User: How can a helical binder cover a site's exposed nonpolar side chains while also satisfying nearby charges of both signs? The target is a Yersiniaceae lipoprotein.

Target sequence: MKSHLPFIVSGLLAMSSSVFAMSLNYQEVGYNIEARGARAVVAELEKSGQLPAVENNIKMGDDNWIALAPKLVSAGNVKFTEGVKSALSSALIYNPAAVLKAVSGSKTLTLSDVCTAPIDAKDSEAKTNFQQRASRTLLTIKNSDMAGPRDSCLAELKKLL

Starting minibinder: SAFEDLLRKLKKLYKKAKRLFKEGPGFNEESFQEKYQQVMYEQMRLFDEILDEDLSDDDLEIFAEAFEKIQEVFSMIREQMEQQ

Predicted starting complex, target first:
């Protein structure tokens, strides 16, 4: 995945707008969601072809993009929402604590949305392999506050077997 | 051993992430963002290698703790990209 857009930061105040691009900076995206709503921001990212880059940042286990995912889903873009859920599912392998934290604080995402196989795990062997890998990283979570969500996610993942 | 090889790769990844943080974005933000994404992709591949090994849960926890430190460096890099 690549981003070639220069960063132009719009001011916090007033009606200032960036002429040069929507920056793929998670703080700027989050600020713009708070200022203009998720629907408008996601539509702009879609028009500029940046939704796959957002999905990839989530998929890689980037904790700041993962934390933003519930707000991104609130835009109500059906295809993008499916992509974000799949990216969060993949991110269980790389940063399960961040995924569980984002879901537990969310009005728009549930454990069953993310504790399942990503879209690219297409056959039963791929789903089993994913289940085993995600379960191993989930079991590295030792924080007692996360034990409940962790164990619930492990139970959801067993449905893939 | 596979454990020692994976630890060596993890230490290299950590050093690469810290070097990128020290470098900062400068005037070529696109190039810096591409370097950051490449480092993150390397982390993802390293996780795949670690999970392909039949490591004990104790060994896996050692890697998980080290990856947590790398994520802290990534957070600082992302903050740099925002502040320019």
């Amino acid at each position: 995945m690549k981003s070639h857009l220069p960063f132009i930061v719009s001011g916090l105040l007033a009606m200032s707008s960036s002429v040069f691009a929507m920056s793929l900076n998670y703080q700027e995206v989050g600020y713009n969601i708070e200022a203009r709503g998720a629907r408008a921001v996601v539509a702009e990212l879609e028009k500029s072809g940046q939704l796959p880059a957002v999905e990839n940042n989530i998929k890689m286990g980037d904790d700041n993009w993962i934390a933003l995912a519930p707000k991104l889903v609130s835009a109500g873009n059906v295809k993008f929402t499916e992509g974000v859920k799949s990216a969060l599912s993949s991110a269980l392998i790389y940063n399960p604590a961040a995924v569980l934290k984002a879901v537990s604080g969310s009005k728009t995402l549930t454990l069953s949305d993310v504790c399942t196989a990503p879209i690219d795990a297409k056959d039963s062997e791929a789903k089993t392999n994913f289940q085993q890998r995600a379960s191993r990283t989930l079991l590295t979570i030792k924080n007692s506050d996360m034990a409940g969500p962790r164990d619930s996610c492990l139970a959801e993942l067993k449905k893939l077997l | 051993s596979a454990f020692e090889d994976l630890l060596r790769k993890l230490k290299k990844l950590y050093k690469k992430a810290k070097r990128l943080f020290k470098e900062g974005p400068g005037f070529n933000e696109e190039s810096f963002q591409e370097k950051y994404q490449q480092v993150m992709y390397e982390q993802m591949r390293l996780f795949d290698e670690i999970l392909d090994e039949d490591l004990s849960d104790d060994d896996l926890e050692i890697f998980a703790e080290a990856f947590e430190k790398i994520q802290e460096v990534f957070s600082m890099i992302r903050e740099q990209m925002e502040q320019q």

Advisor: It needs close packing and well-placed polar partners. Initially, binder helix 2 covers target M60, I93 and Y94 and pairs acids with R133, while helix 3 reaches R136, T140 and D63. All structures and binding effects here are computed, not measured. Each variant is compared with the template, the best design so far.

User: What does Q to R at position 71 do?

Advisor: Binder Q71, in helix 3, grazes target N95. The variant is a far better predicted binder and becomes the template. In a shifted pose, arginine packs against N95 and hydrogen-bonds to the target's Y94 backbone, probably helped by its longer reach. Binder D57 also gains a salt bridge to target R136.

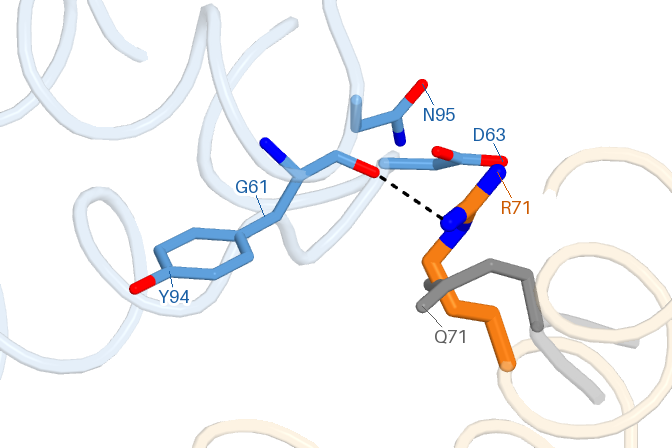
Q to R at position 71 near target D63, Y94 and N95, with the old side chain gray, the new orange and target residues blue. Dashes in these pictures mark polar contacts in a single prediction; the text follows the consensus of the predictions, so the two can differ.

User: And Q to E at position 33?

Advisor: This helix 2 glutamine brushes target M22. The score is essentially unchanged, so the template stays. The pose moves, and glutamate finds no lasting partner.

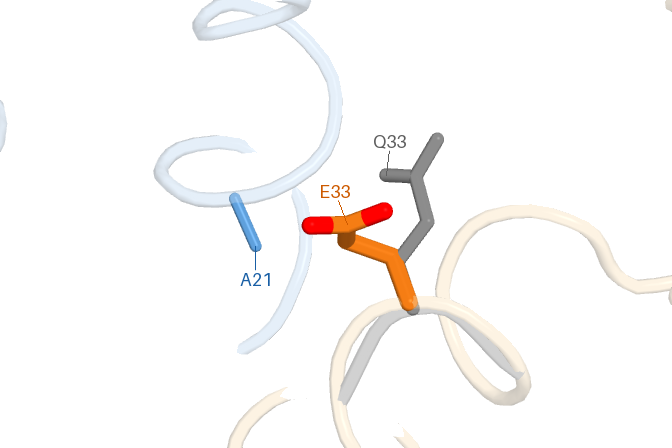
Q to E at position 33 near target A21, with the old binder overlaid on the new pose.

User: What about E to K at position 30?

Advisor: Binder E30, in helix 2, has no stable target contact. The charge reversal is neutral in silico and is dropped. Lysine finds no partner either.

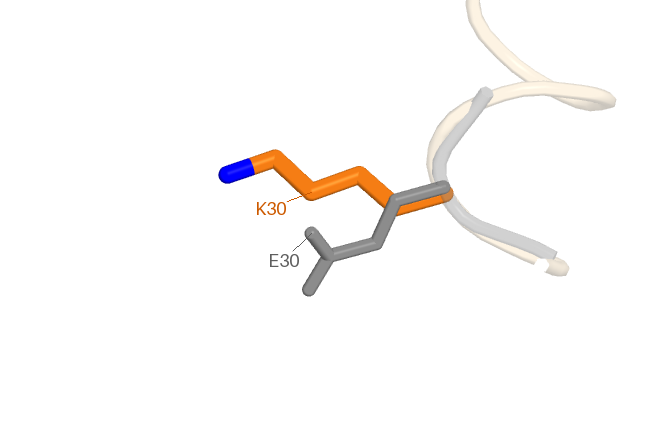
E to K at position 30, with the old binder overlaid on the new pose and no target residue close enough to draw.

User: L to F at position 60, with A to V at 64?

Advisor: In helix 3, binder L60 rests against target R136 and T140, and A64 against T140. The pair brings a large predicted gain and is kept. Both retain their contacts, and phenylalanine adds target T137. Larger nonpolar groups may fill this surface better, though neither edit is isolated.

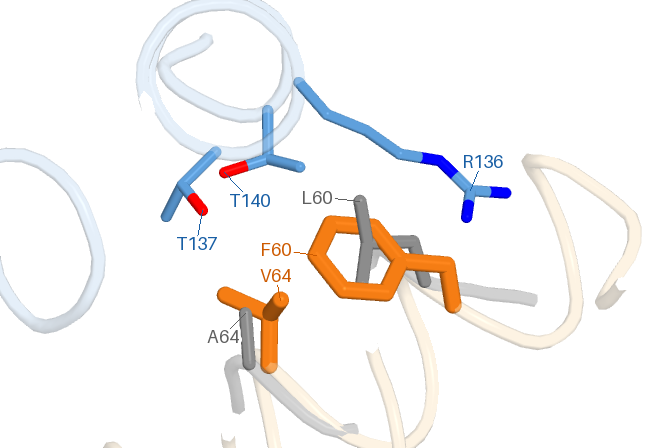
L to F at position 60 and A to V at 64, with target R136, T137 and T140.

User: F to Y at position 47?

Advisor: Binder F47, in helix 2, lies against target Y94 and T137. The variant is inferior by the score and is discarded. Tyrosine keeps both contacts, but its hydroxyl may be awkward to bury. Elsewhere, polar contacts rearrange, with binder R78 losing hydrogen bonds to target Q27 and N64.

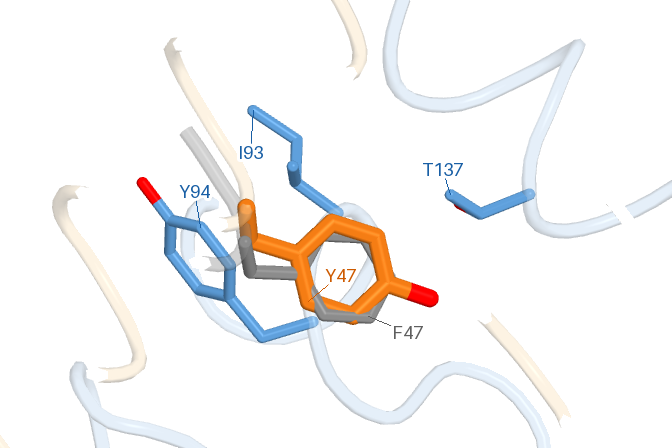
F to Y at position 47, with target I93, Y94 and T137.

User: Take V to A at position 39, M to V at 44, S to T at 75 and R to A at 78.

Advisor: Binder V39 and S75 lack steady contacts. M44 covers target M60 and Y94, while R78 lies against Y26 and hydrogen-bonds to Q27 and N64. The set is computed to be favorable and enters the template. V44 and A78 preserve the packing, T75 hydrogen-bonds to target N64, and R71 gains a salt bridge to target D63. These polar contacts may compensate for losing R78, but credit cannot be divided.

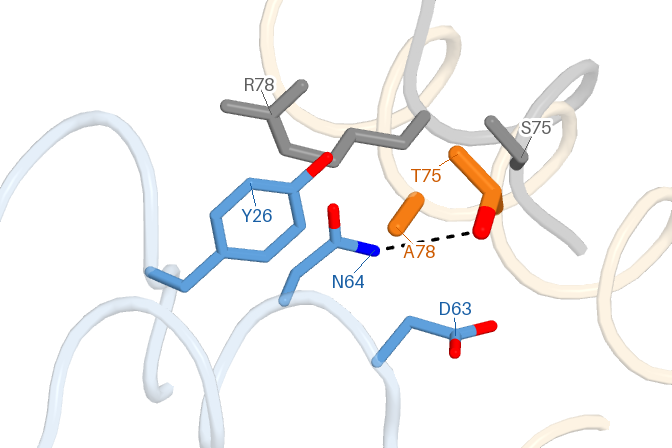
R to A at position 78 and S to T at 75 near target Y26, D63 and N64, with the old binder overlaid on the new pose.

User: On this template, Q to E at position 33?

Advisor: The glutamine now skims target S23. Predicted binding holds level, and the edit is left out. Glutamate touches S23 just as lightly.

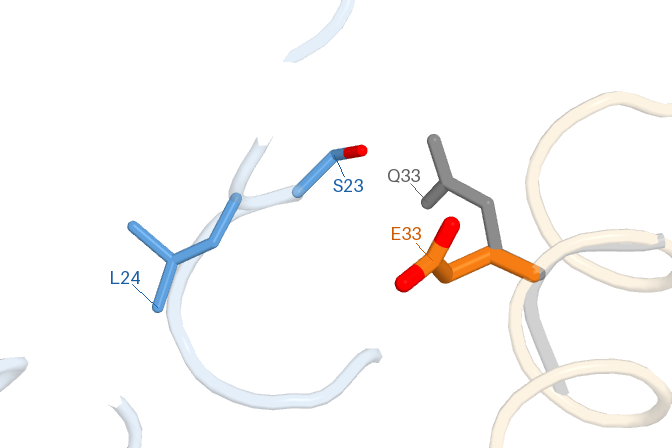
Q to E at position 33 near target S23 and L24, with the old binder overlaid on the new pose.

User: How about Y to R at position 41, Q to R at 43, F to L at 67 and E to A at 82?

Advisor: Binder Y41 hydrogen-bonds to target N56 and packs against M60, which Q43 grazes. F67 has no steady contact, and E82 leans on target Q27. This variant outperforms in silico and becomes the template. R41 stays against M60, R43 hydrogen-bonds to the target's Y94 backbone, and L67 remains uninvolved. A82 nestles against target Y26 and Q27, with a backbone hydrogen bond to N25. The new hydrogen bonds plausibly contribute.

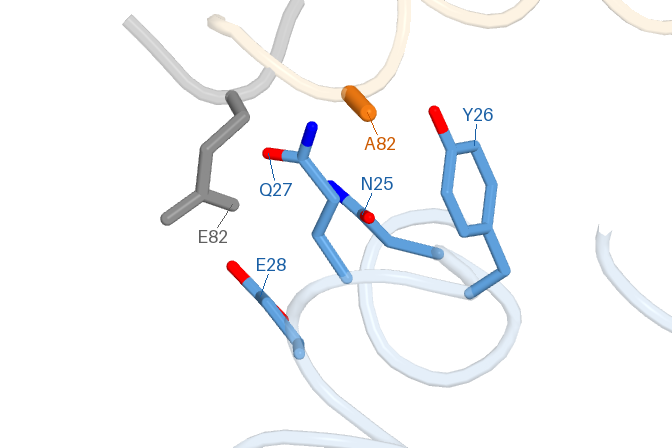
E to A at position 82, with target N25, Y26 and Q27.

User: F to L at position 63, plus E to N at 79?

Advisor: In helix 3, binder F63 has no regular partner and E79 brushes target Y26. The result is a computed tie, so neither is kept. N79 hydrogen-bonds to Y26, perhaps offset by binder Y36 losing its bond to target D62.

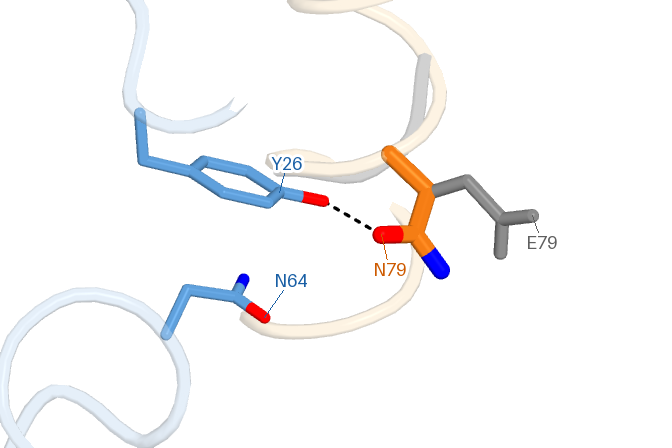
E to N at position 79, with target Y26 and N64.

User: Q to E at position 33, with L to I at 55?

Advisor: Binder Q33 has no steady contact here, and loop residue L55 hydrogen-bonds through its backbone to target R136. The score hardly moves, and the template stands. E33 grazes target S23 and L24, while I55 keeps the bond, which needs no particular side chain.

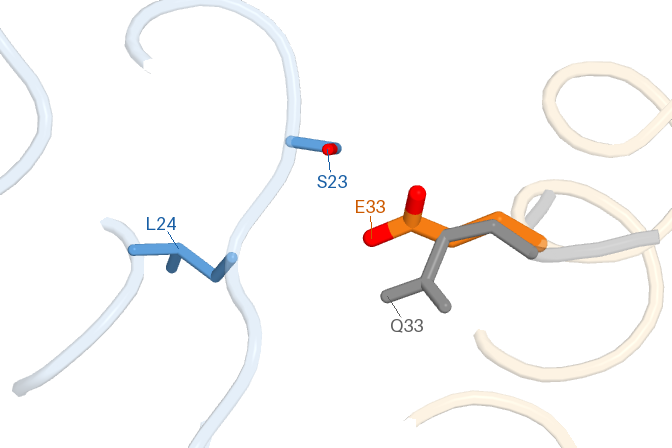
Q to E at position 33, with target S23 and L24.

User: Consider Q to N at position 37, V to F at 44, D to M at 52 and A to Q at 82.

Advisor: Binder Q37 hydrogen-bonds to target N57, V44 covers M60 and Y94, D52 pairs with R133, and A82 sits against N25 through Q27. The variant is a far poorer predicted binder and is rejected. The pose shifts: F44 keeps its partners, but N37 loses N57, M52 cannot form the salt bridge, and Q82 only packs against N25. The lost polar contacts are likely contributors.

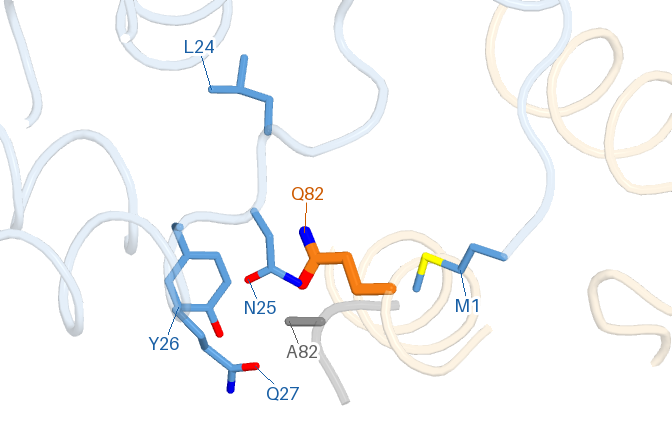
A to Q at position 82, with target N25, Y26 and Q27.

User: E to R at position 30, Q to F at 37, R to F at 41 and L to F at 55?

Advisor: Binder E30 brushes target M15, Q37 bonds to N57, R41 rests on M60, and the L55 backbone binds R136. The predicted loss is large, so the template remains. No reliable placement emerges, leaving the new contacts and the cause unknown.

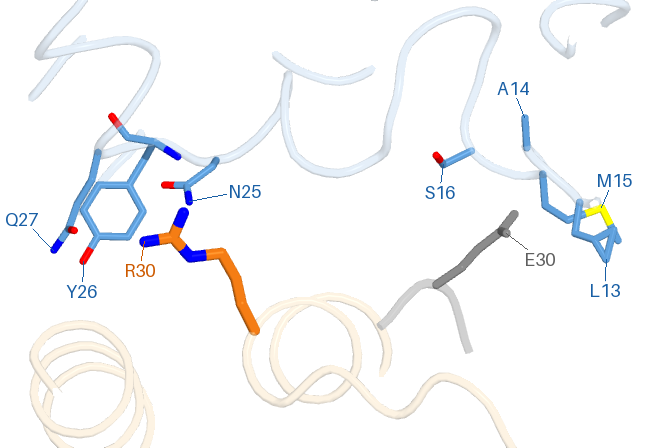
E to R at position 30 near target M15, N25 and Y26, with the variant overlaid on the earlier design's pose.

User: D to N at position 57, F to L at 60, E to P at 61 and E to W at 79?

Advisor: Binder D57 and E61 form salt bridges with target R136 and K142 respectively, F60 covers R136 and T140, and E79 grazes Y26. The variant scores about even and is not adopted. N57 still hydrogen-bonds to R136, L60 keeps the packing, P61 loses K142, and W79 touches only lightly. Neither those bridges nor the ring at 60 seems essential, though binder Q83's new hydrogen bond to target Q27 may compensate.

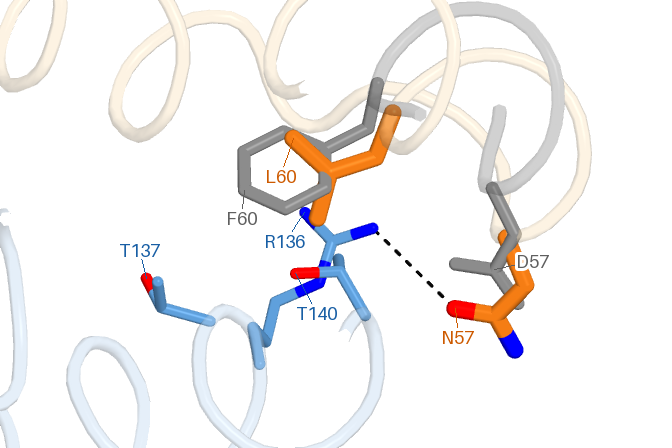
F to L at position 60 and D to N at 57, with target R136, T137 and T140.

User: E to A at position 34?

Advisor: This helix 2 glutamate has no stable partner. The prediction is much the same, and E34 stays. Alanine merely skims target M22.

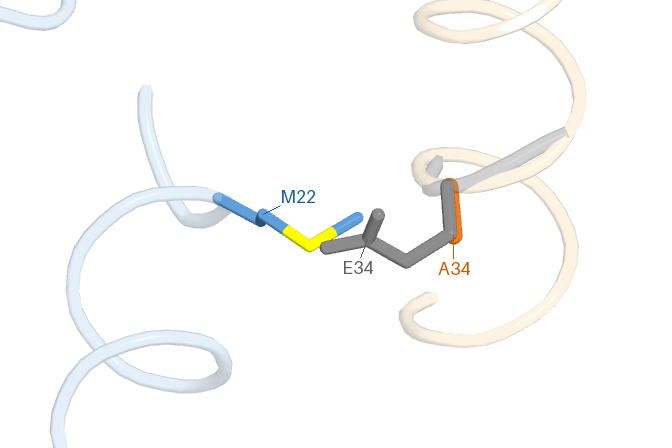
E to A at position 34, with target M22.

User: R to E at position 43?

Advisor: Binder R43, in helix 2, hydrogen-bonds to the target's Y94 backbone. The edit is computed to be unfavorable and is dropped. Glutamate only grazes target M60, and nearby bonds to target N57 and D62 vanish. A carboxylate cannot donate to a backbone carbonyl, and may be repelled by the target's acids.

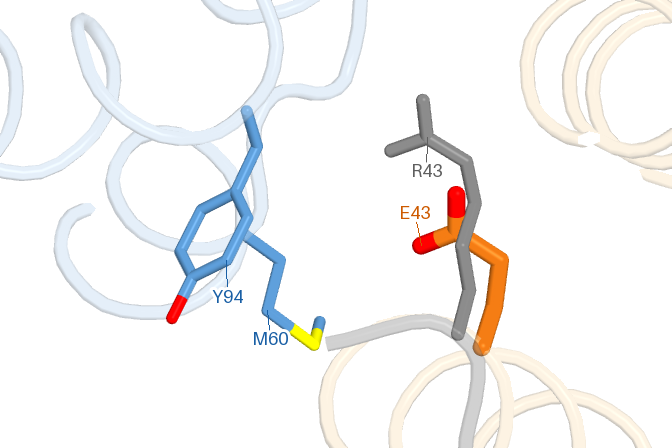
R to E at position 43, with target M60 and Y94.

User: Q to E at position 33 together with E to A at 34?

Advisor: Neither binder residue contacts the target steadily. Predicted binding is unaffected, and both edits are left out. E33 rests against target S23 and A34 stays free, suggesting a tolerant edge of the interface.

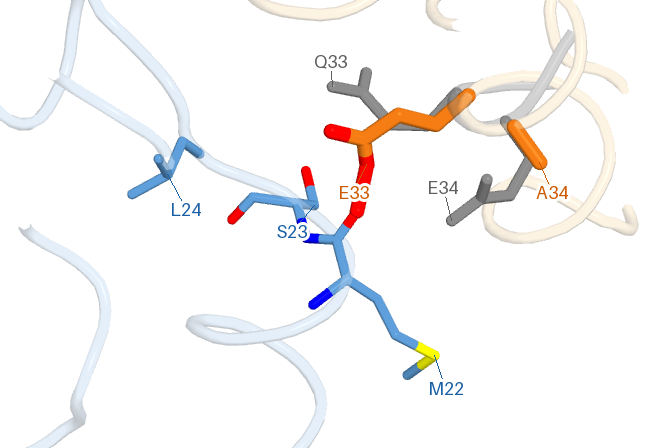
Q to E at position 33 and E to A at 34, with target M22, S23 and L24.

User: F to G at position 47, with D to E at 57?

Advisor: Binder F47 packs against target Y94 and T137, and D57 pairs with R136. The variant badly underperforms in silico and is discarded. The pose shifts and G47 scarcely reaches Y94, while E57 keeps the salt bridge. Losing the ring for a helix-weakening glycine is the likelier cause, though it is not isolated.

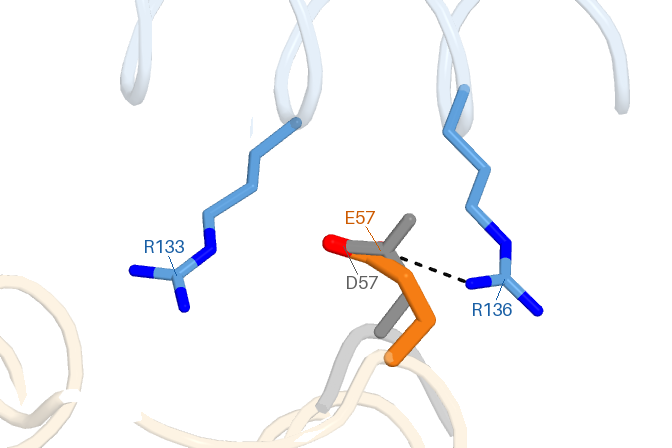
D to E at position 57 near target R133 and R136, with the old binder overlaid on the new pose.

User: Which design is best overall?

Advisor: The template completed by the edits at 41, 43, 67 and 82. It is far superior to the start by the score, with a confidently predicted interface.

Final sequence: SAFEDLLRKLKKLYKKAKRLFKEGPGFNEESFQEKYQQAMRERVRLFDEILDEDLSDDDFEIFVEALEKIREVFTMIAEQMAQQ

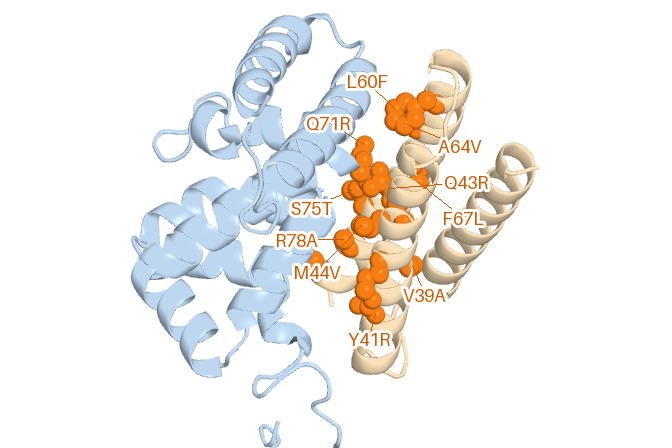
The final complex, with the target pale blue, the binder pale orange and side chains changed from the start as orange spheres.

User: What does this target want from a binder?

Advisor: The predictions favor a nonpolar center: binder M40 and V44 on target M60, F47 on Y94, and nonpolar residues at 60 and 64 against T140. Around it, they favor arginines at 43 and 71, reaching the target's Y94 backbone and D63, and acids at 48 and 52 facing R133. The best design also has Q37 bonded to target N57 and a small residue at 82 beside Y26, though their individual contributions are untested.

Binder positions 30, 33 and 34 appear tolerant. The predictions argue against an acid at 43, tyrosine and probably glycine at 47, and combinations that replace polar contacts with bulky nonpolar side chains.